# Nanobody substitutions against a Rubrobacteraceae ester cyclase

The target was an ester cyclase from Rubrobacteraceae, possibly a single domain of the protein.

Target sequence: MAEDNKAVVRRWIEAYNDRDMRAEAEARAPGYLAHVPAAPGPLDSEAWSRFVATFGEAFPDLRLTVEEILSEGDMVAARVAFRGTHRGEFQGVPPTGEEVAFSCIEVNRVVGGKVEEHWVGLTGMQSTS

Starting nanobody (VHH): QVQLVESGGGLVQAGGSLRLSCVVSGSISFAYYMGWYRQAPGKQRELVAAITSKGSTNYVDSVKGRFTISKDNAKKTVYLQMNSLKPEDTADYFCNLKEPFGPDGGVWGQGTQVTVSS

Modelled complex:
């Protein structure tokens, strides 16, 4: 691998934060799959784009901050903080106007400088202790 | 797995009071919207009261001034204090919790029956 896989993931997240959706899409491999906990199956690149757009409409000022990032081989794990204001309908909830802030663990498989597979919002990331 | 368990329902005379509890157990990442819904026989489920992660509350008009939603984060419990109960409040009451990457419509409890006799 000629490129640091952590850097690939950081640039992908930065592309989203900059709303450079061409760069965001170009960071994904042609066979990209995303695993979202609530979805019945993996999302291909087009379905992922629609999911991201829905999130962005509900939280137009959403920003993602990488808080920790680790890699091993082609796998990259990151703790990512999400912050935004609830300005649009989301999951049947009308906009509350309130700030939403949370973190989750995301895992990505990076091959040839592209994100091939993405697991977002992994179950069990919040401690109950 | 996130589980919600409601309790506190029962039979009460009109004008009486009940306090419902919803205990949240399991792993949750972030609940941004929690609420009580109700469903009377033959009717659609409707929102009764909701509370955000910041503590802001919202109520359906028919219960304003009579019902109070609250939460205790340490006990992972959401409450519905129901005062001045009316026969039209008779329904199954369900707790719901929504997370950003959770299922559309959120996670539901099994419900607790409230019956208000005239």
């Amino acid at each position: 691998m000629a490129e640091d896989n952590k850097a690939v993931v950081r640039r992908w997240i930065e592309a989203y934060n900059d709303r450079d959706m061409r760069a965001e899409a170009e960071a994904r491999a042609p066979g990209y799959l995303a695993h979202v906990p609530a979805a019945p199956g993996p999302l291909d690149s087009e379905a992922w784009s629609r999911f991201v757009a829905t999130f962005g409409e509900a939280f137009p000022d959403l920003r993602l901050t990488v808080e920790e990032i680790l890699s091993e081989g082609d796998m990259v794990a990151a703790r990512v903080a999400f912050r935004g204001t609830h300005r649009g309908e989301f999951q049947g909830v009308p906009p509350t106007g309130e700030e939403v802030a949370f973190s989750c663990i995301e895992v990505n498989r990076v091959v040839g400088g592209k994100v091939e597979e993405h697991w977002v919002g992994l179950t069990g990331m919040q401690s109950t202790s | 797995q996130v589980q919600l368990v409601e309790s506190g329902g029962g039979l009460v005379q009109a004008g009486g009071s009940l306090r419902l509890s919803c205990v949240v157990s399991g792993s949750i990442s972030f609940a941004y919207y929690m609420g009580w819904y109700r469903q009377a026989p033959g009717k659609q489920r409707e929102l009764v009261a909701a509370i955000t992660s910041k503590g802001s509350t919202n109520y359906v008009d028919s219960v304003k001034g009579r019902f109070t939603i609250s939460k205790d984060n340490a006990k992972k419990t959401v409450y519905l204090q129901m005062n001045s109960l009316k026969p039209e409040d008779t329904a199954d009451y369900f707790c719901n919790l929504k997370e950003p990457f959770g299922p559309d419509g959120g996670v539901w409890g099994q419900g607790t029956q409230v019956t208000v006799s005239s």

The site on the target combined helix residues F51 and F55, strand residues including H86, E98, V100, F102 and V120 to M125, and loops carrying P37, A38, F90 to V93, T96 and Q126. Numbering runs sequentially along each chain, without an antibody scheme. Every structure and binding outcome here was predicted by computation, not measured. Each round altered the best design so far, called the template.

## Round 1: F30→T

Binder F30, in CDR1, lay against target V100 and F102. With threonine there, predicted affinity fell sharply, and the template was kept. The variant could not be placed reliably, perhaps because a small polar side chain could not cover that hydrophobic patch.

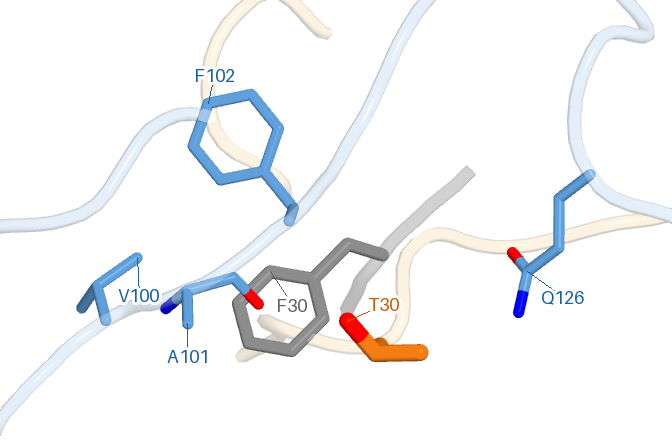
F30→T overlaid on the template's pose, with the old side chain gray, the new one orange and target residues, including V100 and F102, blue. Dashes in these pictures mark polar contacts in a single prediction; some don't hold up in repeat predictions, and the text doesn't count them.

## Round 2: Y33→G/P100→R

Y33 in CDR1 touched target V93 and T96, while P100 in CDR3 met target F55 and F102. The pair was predicted to be very harmful and was dropped. No dependable complex emerged. Removing a ring and bringing a charge to an aromatic surface could each have contributed.

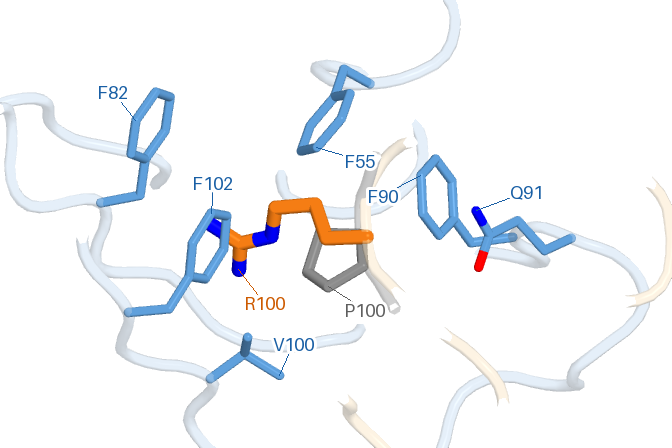
P100→R overlaid on the template's pose, near target F55, F90 and F102.

## Round 3: S56→R/F101→L

S56 in CDR2 hydrogen-bonded to target E98, and F101 in CDR3 sat among target F51, F55, F82, F102 and V120. Computed binding went up, and this variant became the template.

Binder R56 bonded to the backbone of target T96. L101 touched target F55, F102 and L122 and made a backbone-to-backbone hydrogen bond with target A38. Elsewhere, binder S53 bonded to target E98 and Y32 reached target H86, while Y33 left target T96. The smaller leucine may have let CDR3 settle against the target's backbone, though either substitution could have supplied the gain.

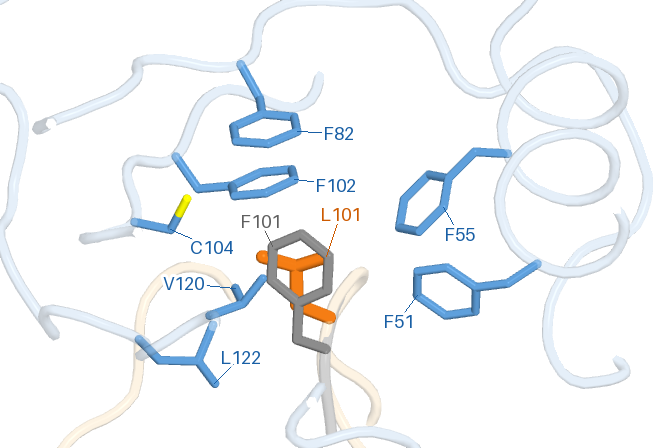
F101→L among target F51, F55, F102 and L122.

## Round 4: G105→T

G105 in CDR3 only grazed target Q91. Replacing it sent predicted affinity far down, so glycine stayed. T105 found no stable partner, and binder Y32 lost its contacts with target H86 and Q91, although binder S29, L101 and P103 gained packing. Glycine probably allowed a loop shape that a branched residue could not adopt.

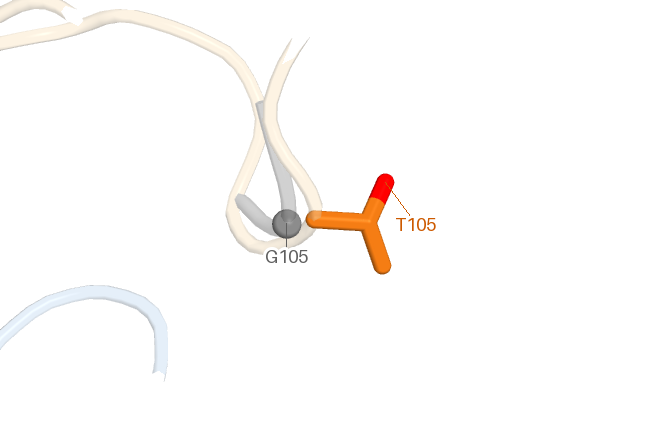
G105→T, with no target residue near enough to draw.

## Round 5: F30→L/L101→Y

Binder F30 rested on target V100, while L101 bonded to target A38 and touched target F55, F102 and L122. Computed binding dropped steeply, and the template stood.

L30 contacted target V100 and F102, and Y101 spread across the hydrophobic pocket, reaching target V36, F51 and F82. However, the bond to target A38 disappeared, as did those between binder S53 and target E98. Broader packing may have failed to repay the lost hydrogen bonds.

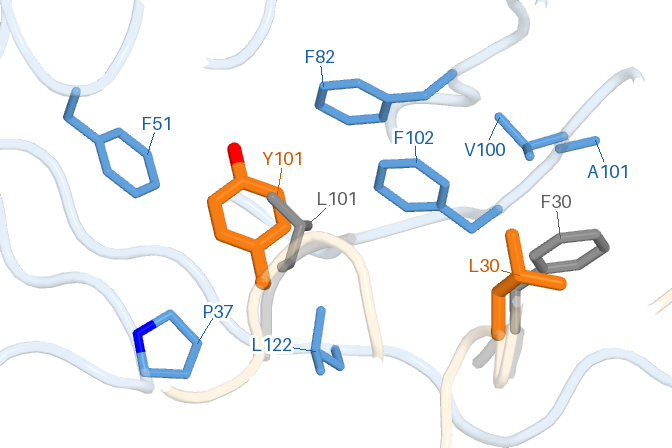
F30→L/L101→Y with target P37, F51, F82, V100 and F102.

## Round 6: Y32→W/R56→N

Y32 in CDR1 lay against target H86, F90, Q91 and V93, hydrogen-bonding to Q91 and the F90 backbone. Binder R56 bonded to the backbone of target T96. Predicted affinity rose, and both substitutions were carried forward.

W32 kept the bond to target Q91, gave up the one to F90 and extended its packing to target V100. N56 bonded to target E98, while binder S53 let go of it. Binder L101 gained target P37 and V120, and P100 traded target F55 for L122. The larger ring plausibly filled its hydrophobic niche better, and the amide suited the carboxylate, but their contributions were not separated.

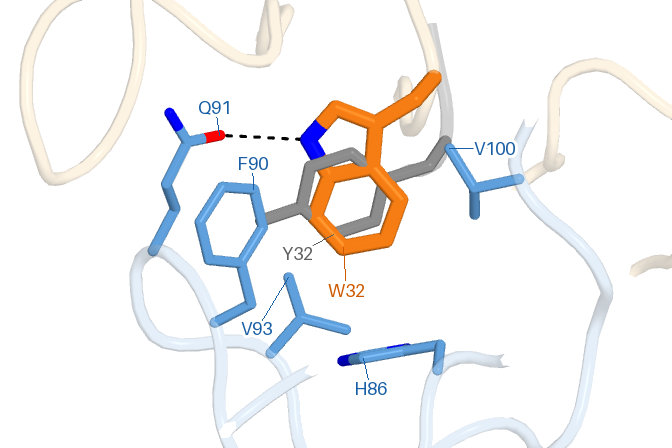
Y32→W beside target H86, F90, Q91, V93 and V100.

## Round 7: F30→M/Y33→I

Binder F30 now only brushed target L122, and Y33 leaned on target V93. This pair was predicted to be strongly harmful and was discarded. M30 reached target G124 and I33 still met target V93, but binder W32 shifted toward target F59, losing V93 and its Q91 bond. The neighbouring aromatics may have helped hold the tryptophan in place.

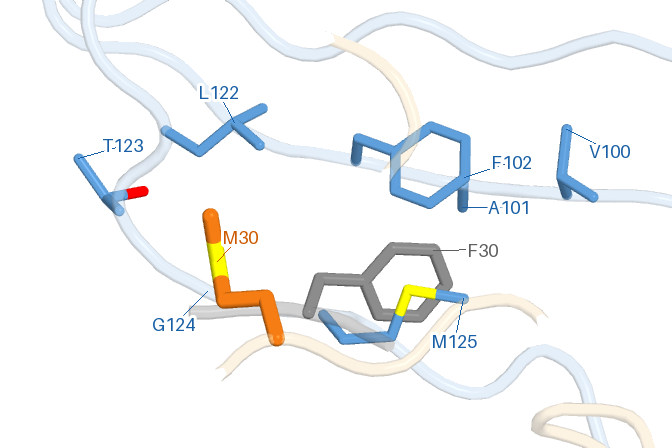
F30→M near target F102, L122 and G124.

## Round 8: L101→E/G105→A

Binder L101 nestled among target P37, F55, V120, G121 and L122 while bonding to A38, and G105 skimmed target Q91. Computed binding went far down, leaving the template unchanged. The variant had no trustworthy placement. Burying a carboxylate in a hydrophobic pocket was probably costly, and losing the glycine may have added strain.

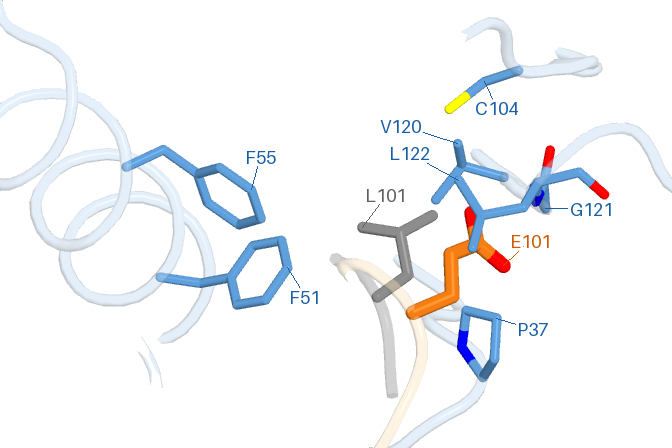
L101→E overlaid on the template's pose, among target P37, F55, V120 and L122.

## Round 9: P100→R

Binder P100 contacted target F102 and L122, and its backbone bonded to target Q91. Arginine alone caused a large fall in predicted affinity, so proline remained. R100 kept the backbone bond and touched target V100 and F102, but no longer L122, and binder W32 lost target V100. The long, charged side chain may have crowded the tryptophan, and the loop also lacked proline's rigidity.

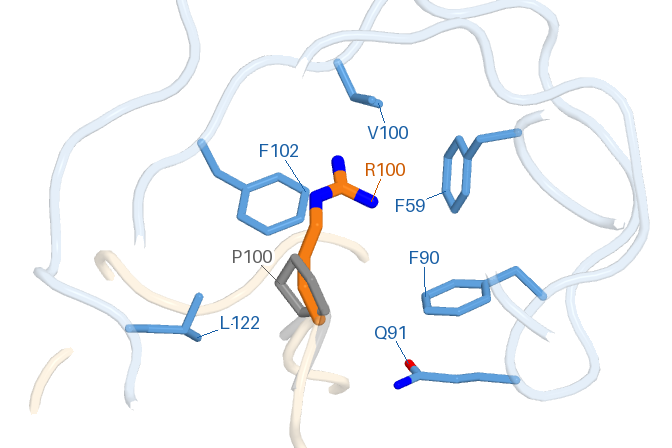
P100→R near target Q91, V100, F102 and L122.

## Round 10: Y33→L/L101→F

Binder Y33 touched target V93, and L101 occupied the pocket by target F55 and V120. The combination was predicted to be very harmful and was set aside. No reliable binding mode was found. A preference for leucine at 101 would fit round 3, but the loss of Y33 could also have been responsible.

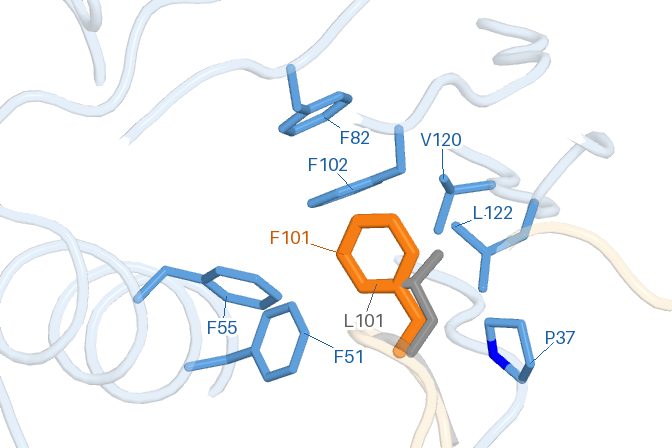
L101→F with target F51, F55, F82 and V120.

## Round 11: F30→Y/P100→V

Binder F30 made glancing contact with target L122, while P100 met target F102, L122 and Q91. Predicted affinity fell far below that of the template, which was retained. The docking was too uncertain to explain why, though losing proline's constraint on CDR3 was one possibility.

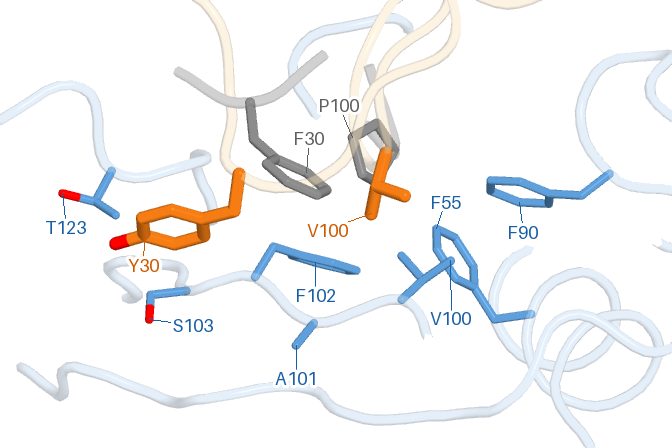
F30→Y/P100→V overlaid on the template's pose, near target F55, V100 and F102.

## Round 12: Y33→G/L101→F

Binder Y33 covered target V93, and L101 supplied pocket packing and the backbone bond to target A38. Computed binding dropped heavily, and neither change was kept. The complex was poorly defined. As in round 10, the cost of removing the tyrosine could not be distinguished from that of enlarging residue 101.

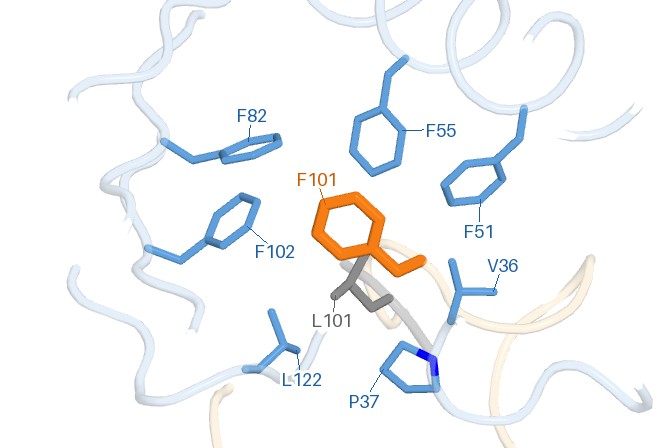
L101→F beside target V36, P37, F51 and F55.

## Round 13: G102→F/D104→E

In CDR3, G102 lightly touched target A38 and Q91, and D104 just reached target Q91. The substitutions lowered predicted affinity greatly and were rejected. The binder's new F102 lay on target P37 and A38 and bonded through its backbone to Q91, while E104 had no lasting contact. Binder P100 lost target L122, and L101 lost target F55, suggesting that the added ring displaced the loop tip.

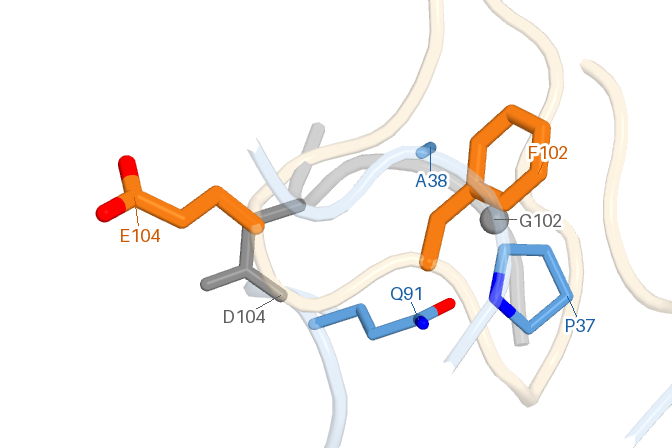
G102→F/D104→E by target P37, A38 and Q91.

## Round 14: W32→S/K98→Y

Binder W32 contacted target H86, F90, V93 and V100 and bonded to Q91. K98 in CDR3 lay along target Q91 and V93. Changing both was predicted to be severely harmful, and the template stayed. No convincing pose resulted, probably because serine left the tryptophan's niche empty, tyrosine fitted poorly against the same target loop, or both.

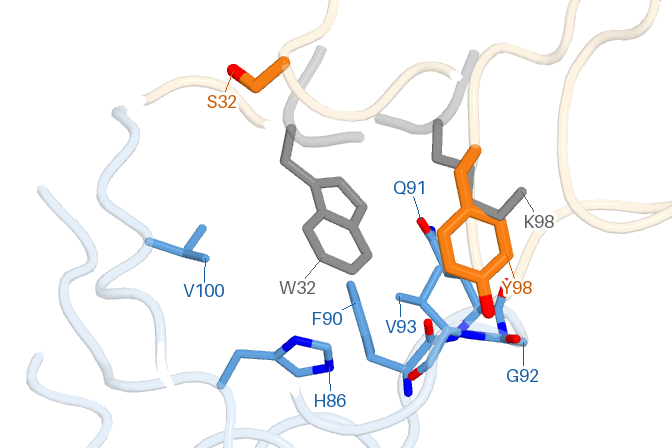
W32→S/K98→Y overlaid on the template's pose, near target H86, F90, Q91 and V93.

## Round 15: W32→Y/P100→R

Binder W32 sat between target H86, F90, V93 and V100, and P100 against target F102 and L122, with both bonding to target Q91. Computed binding declined steeply, so the pair was abandoned. The variant's position was unresolved. Tyrosine had been accommodated in earlier templates, whereas arginine had been damaging alone in round 9, making it the likelier cause.

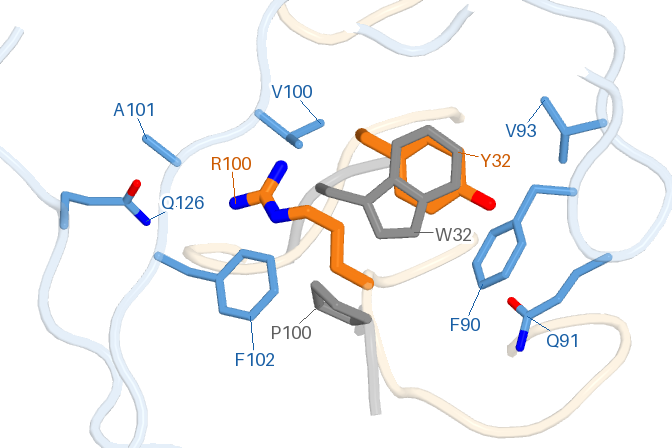
W32→Y/P100→R with target F90, Q91, V100 and F102.

## Round 16: K98→G/G102→K

Binder K98 rested against target Q91 and V93, and G102 sat at the edge of target A38 and Q91. Predicted affinity fell a long way, and the template held. No credible arrangement was obtained. Lost packing at 98 or crowding at 102 might have disturbed CDR3.

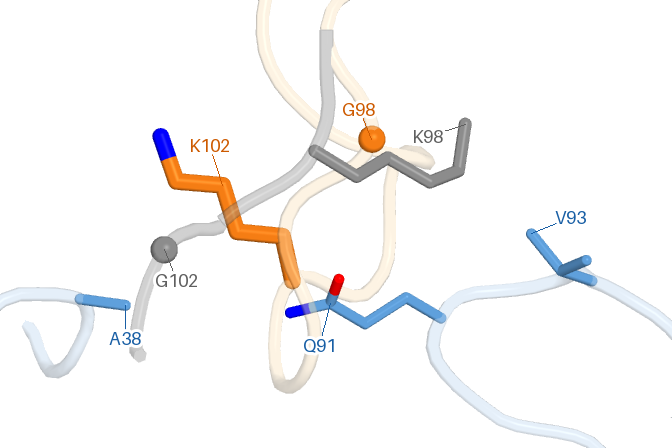
K98→G/G102→K overlaid on the template's pose, beside target A38, Q91 and V93.

## Round 17: E99→D/D104→E

E99 in CDR3 bonded through its backbone to target Q91 and touched target L122, while binder D104 grazed target Q91. Computed binding went down, and the variant was not adopted. D99 kept the bond but lost L122, and E104 remained peripheral. Binder P100 moved from target L122 to F55, which L101 lost, while S27 and K98 gained contacts. Since charge was conserved, side-chain length probably mattered.

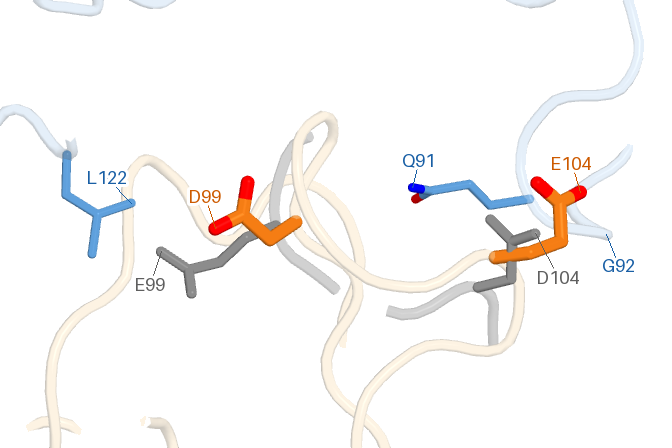
E99→D/D104→E near target Q91, G92 and L122.

## Round 18: S53→F

S53 in CDR2 had no persistent contact with the target. Phenylalanine was predicted to be helpful and entered the template. Its ring lay against target M125 and Q126, and binder S29 gained a backbone-to-backbone hydrogen bond with target M125. The ring likely steadied this stretch of the target against CDR1, widening the interface without sacrificing existing contacts.

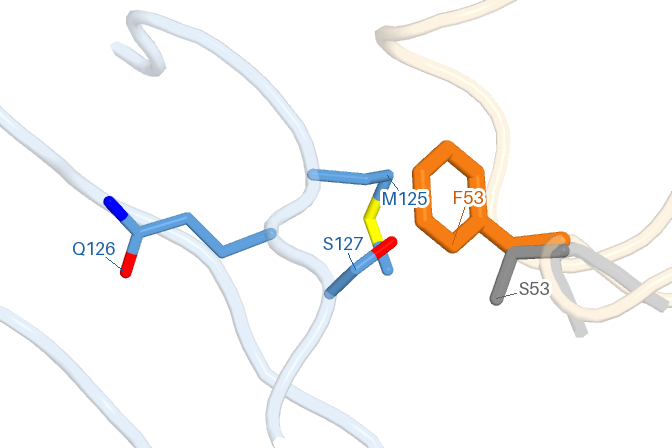
S53→F beside target M125, Q126 and S127.

## Final design: Y32→W/S53→F/S56→N/F101→L

The best design came from round 18: QVQLVESGGGLVQAGGSLRLSCVVSGSISFAWYMGWYRQAPGKQRELVAAITFKGNTNYVDSVKGRFTISKDNAKKTVYLQMNSLKPEDTADYFCNLKEPLGPDGGVWGQGTQVTVSS

Its predicted binding was far better than that of the starting nanobody, and its interface was modelled with confidence.

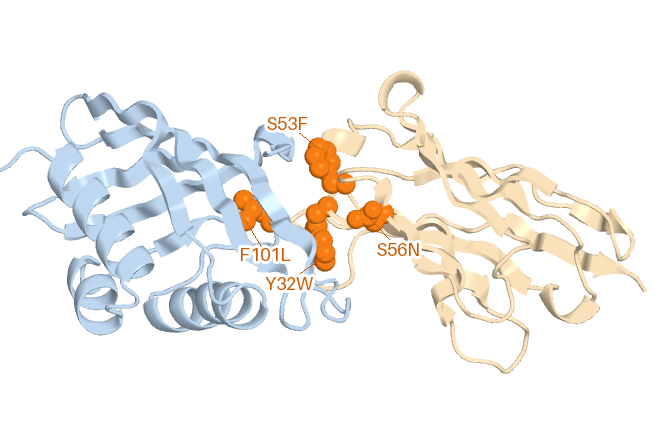
The whole final complex, with the target pale blue, the binder pale orange and side chains that differ from the start as orange spheres.

## What the predictions favored

The predictions favored a compact hydrophobic tip on CDR3. Binder P100 lay on target F102, L122 and M125, and L101 filled the space by target P37, F55 and V120 while bonding to the A38 backbone. Aromatic or acidic residues at 101 appeared in designs with weaker predicted binding, though always alongside another difference. Target Q91 was the polar anchor, bonded by binder W32 and the backbones of E99, P100 and G102, with K98 packed beside it.

In CDR1, the preferred arrangement was a large aromatic, W32, against target H86, F90, V93 and V100, flanked by binder F30 and Y33. In CDR2, it was short hydrogen-bonding side chains, T52 and N56, facing target E98, with an aromatic at 53 covering target M125 and Q126.

Single substitutions supported F53, P100, G105 and, in the starting design, F30, while the other tested preferences rested on pairs. The predictions argued against putting charge at binder positions 100 and 101, stripping the CDR1 aromatics, or replacing G102 and G105. They favored added packing where it left the hold on target Q91 and A38 and the seating of CDR3 intact.